Biochemist: The target is a TIGR03792 family protein from Prochlorococcaceae: MAQNQSLESSTEIVEVIRLSVPKTSREAWLRAEMGSWEQWLVKKNGFLGRQMFWDPNSEESTLLITWSSREAWKDIPQYEVELVQENFEGLARSYTRQLEGNPFPVVFEGEMLPQ

The binder is a nanobody, numbered sequentially along its chain, and starts as: EVQLVESGGGLVQPGGSLRLSCAASGRNLGTNAMAWYRQAPGKGRELVAGITYSGTTKYADSVKGRFTISRDNAKNTLYLQMNSLRPEDTAVYYCAAIRGGILYGGLYFRLIMDYWGQGTLVTVSS

What is the site like?

Structural biologist: It combines hydrophobic target residues, including Ile17, Trp37, Trp40 and Phe88, with a charged stretch from Arg70 to Glu82 and a strand around Glu109. The binder meets it mainly through CDR3. All structures and outcomes here are computed, not measured.

Biochemist: What happens in the first trial, with binder mutations Tyr53→His + Ile98→Arg?

Structural biologist: The modelled interaction gets weaker. In the baseline, our best design so far, CDR2's Tyr53 hydrogen-bonds to target Glu82, and CDR3's Ile98 rests against target Lys74. Arginine might repel that lysine, but the variant cannot be placed reliably, and either mutation could be responsible.

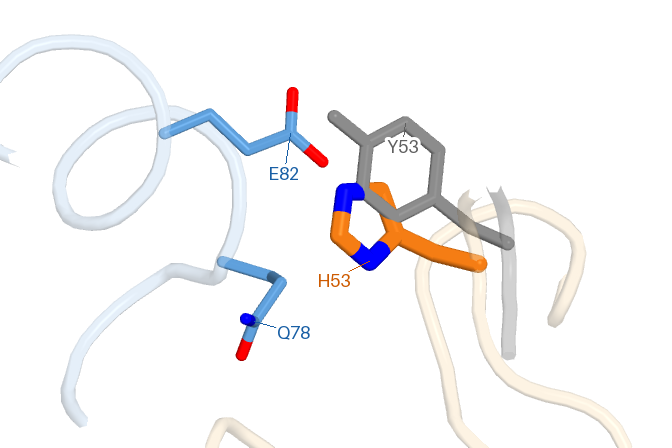
Tyr53→His overlaid on the baseline pose near target Gln78 and Glu82, with the old side chain gray, the new one orange and target residues blue. The close-ups each come from a single predicted structure, whose polar contacts are dashed; a bond that most other predictions lack is treated as absent in the text.

Biochemist: And Leu103→Ser + Tyr108→Lys, both in CDR3?

Structural biologist: That makes the modelled interaction much weaker. Leu103 normally nestles among target Glu15, Trp37, Trp40 and Val81, while Tyr108 lies against target Val106, Val107 and Phe108. The new contacts are uncertain, but polar replacements probably suit these largely hydrophobic patches poorly.

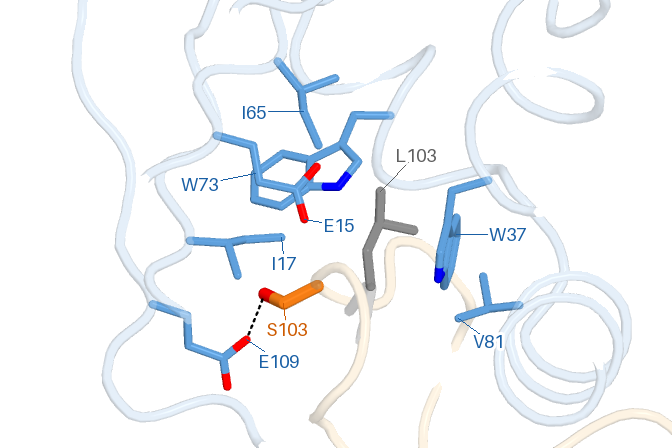
Leu103→Ser with target Glu15, Trp37 and Val81.

Biochemist: What about Tyr104→Thr + Asp114→Tyr?

Structural biologist: The predicted interaction weakens sharply. Binder Tyr104 touches target Ile17, Leu19, Trp37, Leu63, Phe88 and Val106, and hydrogen-bonds to Glu33 and Arg50. Binder Asp114 forms a salt bridge with target Arg70. Losing the ring or the charge could be costly, though no dependable pose shows what replaces them.

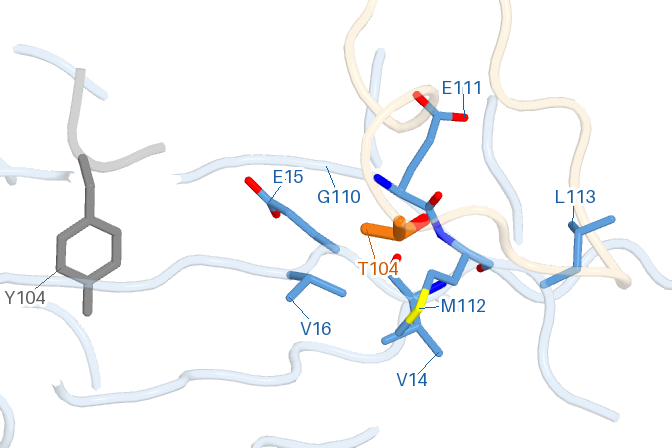
Tyr104→Thr overlaid on the baseline pose, with target Glu15, Gly110 and Glu111.

Biochemist: How does Tyr108→Arg + Leu111→Lys fare?

Structural biologist: It gives a weaker modelled interaction. Both original residues lie along the target strand, Leu111 against Glu109 and Gly110. The new arrangement is unclear, but added positive charge apparently fails to make up for that packing, despite nearby glutamates.

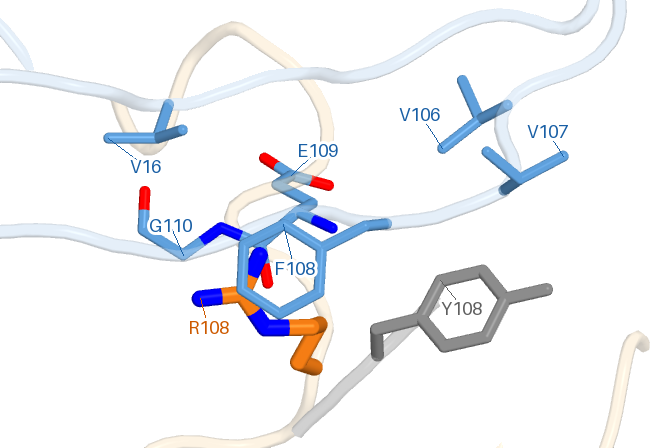
Tyr108→Arg overlaid on the baseline pose near target Val106, Val107 and Phe108.

Biochemist: And Gly106→Leu + Asp114→Ser?

Structural biologist: The modelled interaction is far weaker, with no trustworthy pose. Binder Gly106 only grazes target Val106 and Glu109, but leucine could distort the loop, while serine cannot keep the salt bridge to target Arg70. Both pairs replacing Asp114 fare badly, which implicates its charge without isolating it.

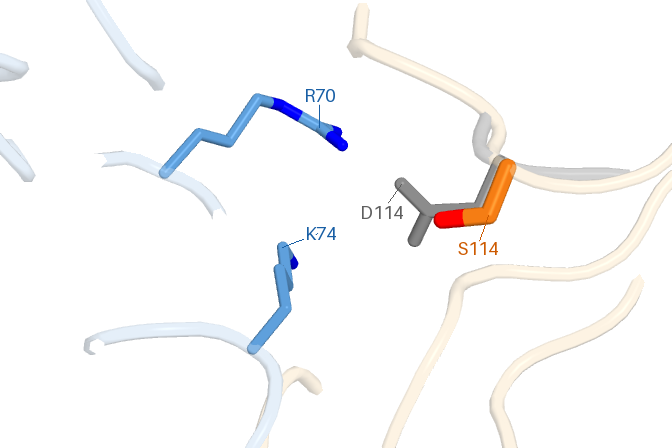
Asp114→Ser overlaid on the baseline pose beside target Arg70 and Lys74.

Biochemist: What does Leu103→Tyr do alone?

Structural biologist: It weakens the modelled interaction. Tyrosine's position is unresolved, but its larger, polar-tipped ring may fit less well than leucine beside target Trp37 and Trp40.

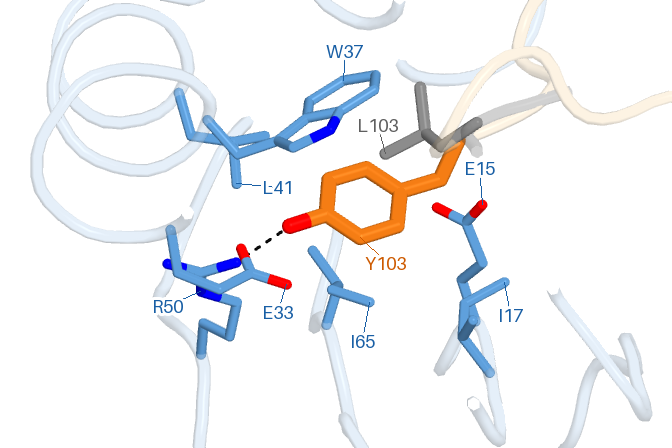
Leu103→Tyr with target Ile17, Trp37 and Leu41.

Biochemist: And Ala33→Pro + Leu103→Thr?

Structural biologist: The computed interaction comes out weaker, and its geometry is uncertain. Threonine offers the target tryptophans less hydrophobic surface. Binder Ala33, in CDR1, has no consistent target contact, although proline could disturb the backbone there.

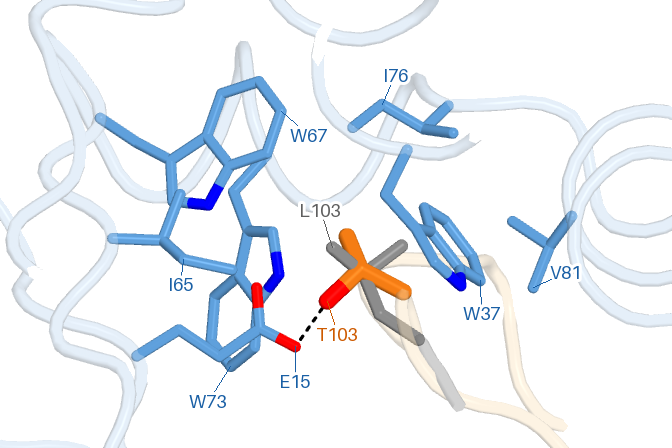
Leu103→Thr with target Trp37, Ile65 and Val81.

Biochemist: What comes of Ile98→Trp?

Structural biologist: The modelled interaction is about the same. Tryptophan keeps the contact with target Lys74 and adds Trp73, but among other shifts, binder Gly101 loses backbone hydrogen bonds to target Trp73 and Gln78. Gains and losses may cancel, and the baseline keeps isoleucine.

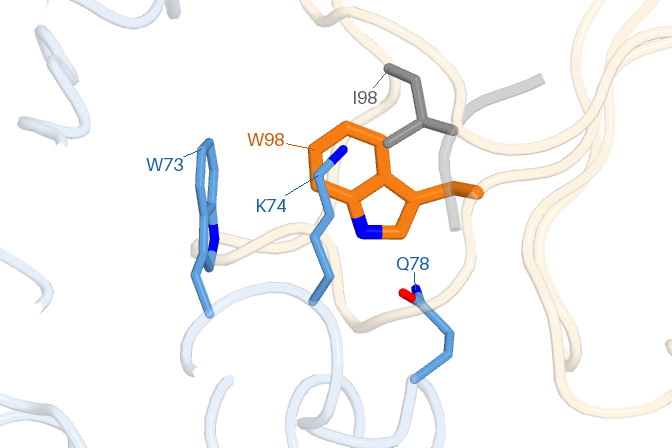
Ile98→Trp beside target Trp73, Lys74 and Gln78.

Biochemist: And Ile102→Ser?

Structural biologist: Predicted strength is essentially unchanged, so it is not kept. Serine retains the backbone hydrogen bond to target Gln78 and trades packing there for a hydrogen bond to Glu109. Meanwhile, binder Tyr104 loses its contacts with target Glu33 and Trp37, perhaps offsetting that gain.

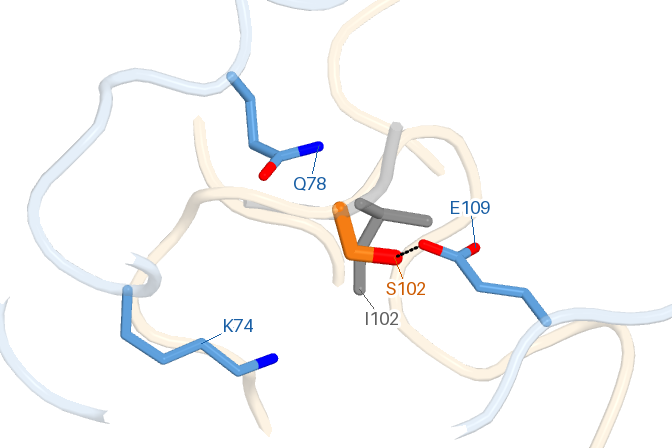
Ile102→Ser beside target Lys74, Gln78 and Glu109.

Biochemist: How about Tyr104→Ile?

Structural biologist: The modelled interaction gets weaker. The variant has no reliable placement, but hydrophobicity alone seems insufficient: isoleucine lacks both tyrosine's reach and a hydroxyl for target Glu33 and Arg50.

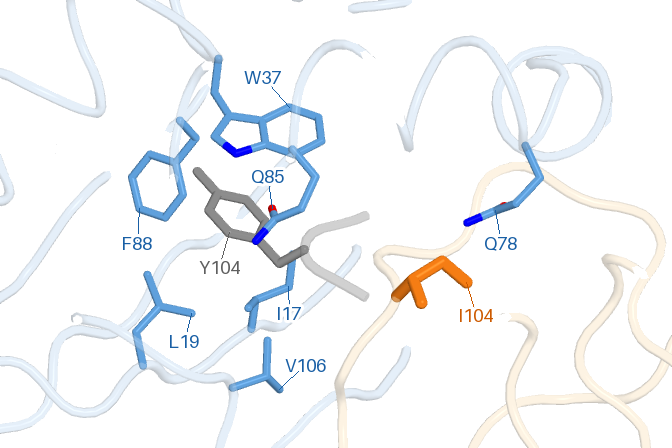
Tyr104→Ile overlaid on the baseline pose with target Ile17, Trp37 and Phe88.

Biochemist: And Tyr53→Arg + Gly106→Tyr?

Structural biologist: A weaker interaction is predicted. Arginine could in principle pair with target Glu82, but it sacrifices tyrosine's contacts there, and a ring at binder position 106 may crowd the loop. With the pose in doubt, both explanations remain tentative.

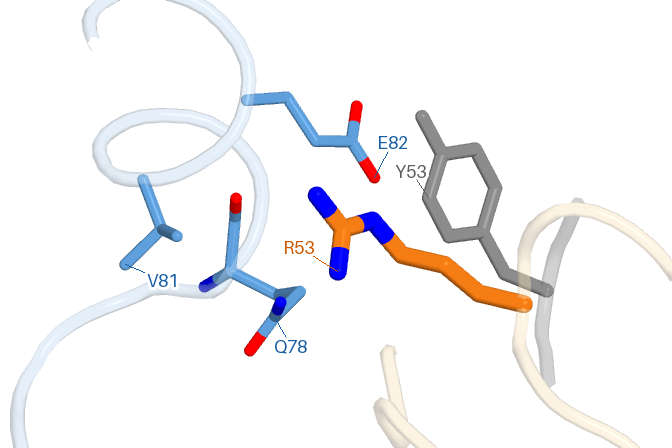
Tyr53→Arg overlaid on the baseline pose near target Gln78, Val81 and Glu82.

Biochemist: What does Tyr104→Lys give?

Structural biologist: A much weaker modelled interaction. Its contacts cannot be assigned, but putting a charge among target Ile17, Leu63 and Phe88 would plausibly cost more than putting isoleucine there.

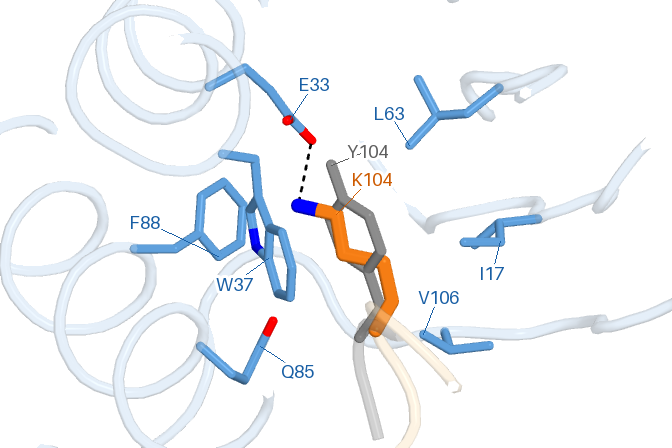
Tyr104→Lys with target Glu33, Trp37, Leu63 and Phe88.

Biochemist: And Leu111→Asn + Ile112→Phe?

Structural biologist: The modelled interaction gets stronger, and this becomes the baseline. Phe112 takes over Leu111's packing against target Glu109 and Gly110, giving up isoleucine's contacts with Arg70 and Glu111, while Asn111 has no regular partner. Elsewhere, binder Thr31 meets target Tyr79, and binder Tyr53 and Ser54 gain backbone hydrogen bonds to target Glu82, though some packing at target Gln78 and Phe108 goes. The benefit may come from this broader resettling, and neither mutation can be credited alone.

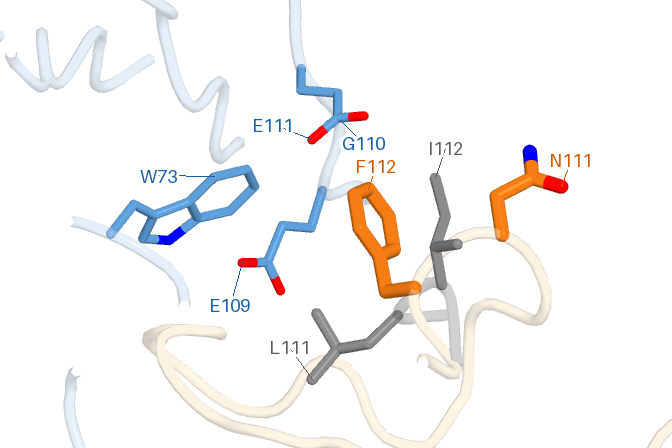
Leu111→Asn + Ile112→Phe near target Glu109, Gly110 and Glu111, with the old binder overlaid on the new pose.

Biochemist: What about Ile102→Ser + Leu103→Tyr?

Structural biologist: The modelled interaction weakens, and no clear pose emerges. In this baseline, Ile102 touches target Trp73, and Leu103 supplements its hydrophobic packing with backbone hydrogen bonds to target Glu15 and Glu109. The earlier single mutations suggest tyrosine is the likelier cause.

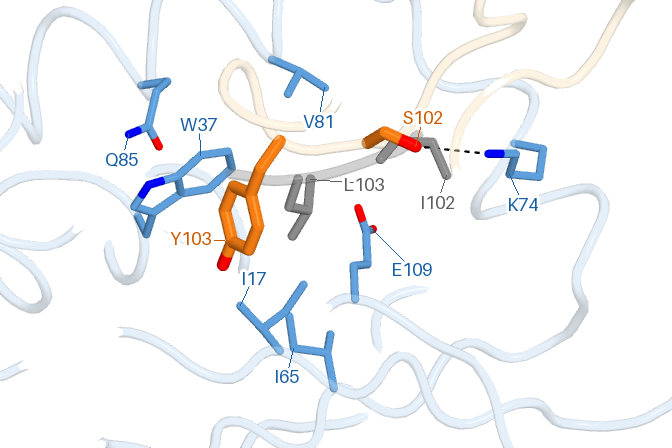
Ile102→Ser + Leu103→Tyr with target Ile17, Trp37, Val81 and Glu109.

Biochemist: And Thr31→Asn + Ile102→Ser?

Structural biologist: The predicted interaction holds about level, so the baseline stands. Asn31 in CDR1 touches target Tyr79 just as threonine does. Ser102 loses the packing against target Trp73 but keeps the backbone bond to Gln78, suggesting isoleucine's bulk is dispensable.

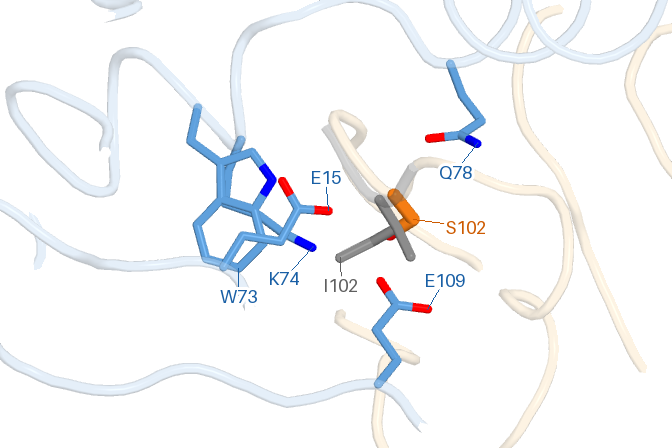
Ile102→Ser with target Trp73, Gln78 and Glu109.

Biochemist: How does Gly100→Met + Gly101→Val fare?

Structural biologist: The modelled interaction becomes far weaker. These glycines use their backbones to hydrogen-bond with the target, Gly100 to Lys74 and Gly101 to Trp73, Ile76 and Gln78. Side chains probably obstruct that close approach or restrict the turn, though the variant's structure is uncertain.

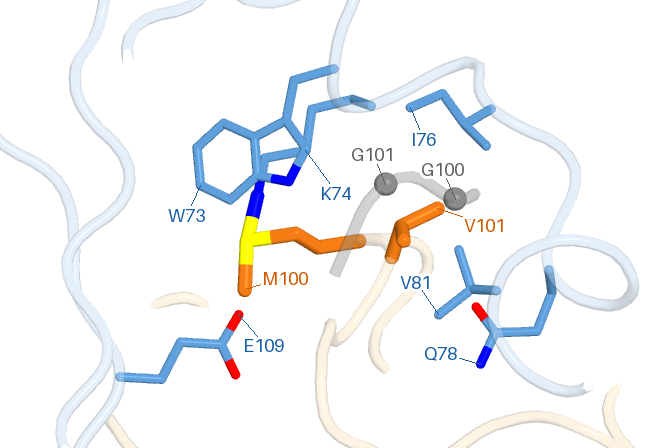
Gly100→Met + Gly101→Val with target Trp73, Lys74, Ile76 and Gln78.

Biochemist: And Tyr108→Phe + Phe112→Ile?

Structural biologist: Together they strengthen the modelled interaction, and both carry forward. Neither ring at binder position 108 now touches the target consistently, and the restored Ile112 rests against target Glu109. Binder Ile98 gains packing against target Gln78, binder Ile102 shifts from target Trp73 to Glu109, and binder Arg99 loses a salt bridge to target Glu71. These exchanges do not clearly explain the gain.

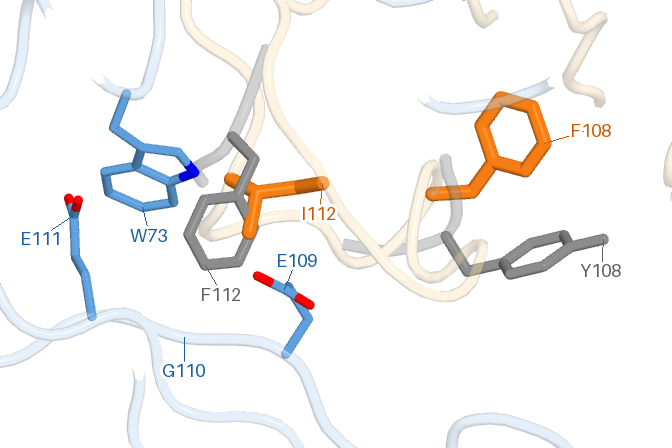
Tyr108→Phe + Phe112→Ile with target Trp73, Glu109 and Gly110.

Biochemist: What does Ile102→Gly do?

Structural biologist: The modelled interaction grows stronger, and the mutation is kept. Position 102 loses its side-chain packing, and its backbone hydrogen bond moves from target Gln78 to Glu109. Binder Gly100 and Ile112 gain backbone bonds to target Lys74, and binder Ser54 gains a hydrogen bond to target Glu82, although binder Gly101 and Ile98 lose some contacts. Since serine makes little difference in earlier baselines, glycine's backbone freedom may matter more than simply being smaller.

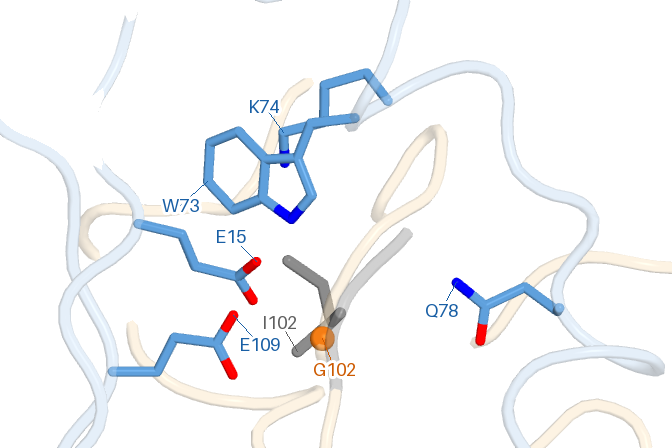
Ile102→Gly with target Lys74, Gln78 and Glu109.

Biochemist: Which design ranks best overall?

Structural biologist: The one carrying Ile102→Gly + Tyr108→Phe + Leu111→Asn: EVQLVESGGGLVQPGGSLRLSCAASGRNLGTNAMAWYRQAPGKGRELVAGITYSGTTKYADSVKGRFTISRDNAKNTLYLQMNSLRPEDTAVYYCAAIRGGGLYGGLFFRNIMDYWGQGTLVTVSS

Its modelled interaction is much stronger than the starting design's, with moderate confidence in the predicted interface.

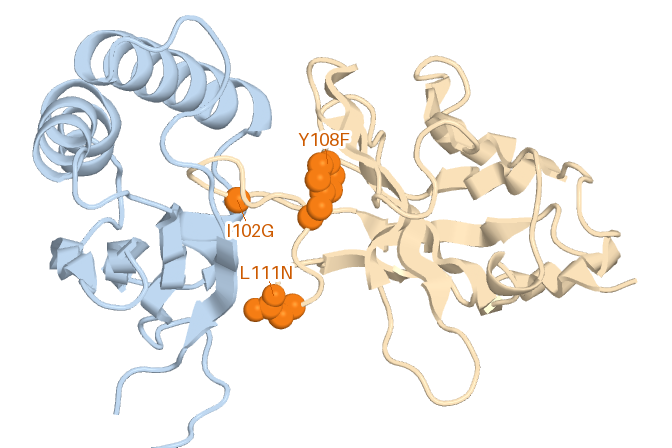
The whole final complex, with the target pale blue, the binder pale orange and side chains that differ from the start as orange spheres.

Biochemist: So what does this target want from a binder?

Structural biologist: The predictions favor two CDR3 anchors: an aliphatic Leu103 against target Trp37 and Trp40, and Tyr104, which combines broad hydrophobic packing with hydrogen bonds to target Glu33 and Arg50. They also favor glycines at binder positions 100 to 102, whose backbones reach target Lys74, Gln78 and Glu109.

Around that core, the final model pairs binder Asp114 with target Arg70 and Lys74, binder Arg99 with target Asp75, and binder Tyr53 and Ser54 with target Glu82. The binder's hydrophobic Phe109 and Ile112 cover the target strand, while its Asn111 hydrogen-bonds to that strand's backbone.

The predictions argue against tyrosine at binder position 103 and isoleucine or lysine at 104. Less firmly, because the mutations come in pairs, they disfavor small polar residues at 103, bulk at 100, 101 or 106, positive charges at 108 and 111, and replacing Tyr53 or Asp114.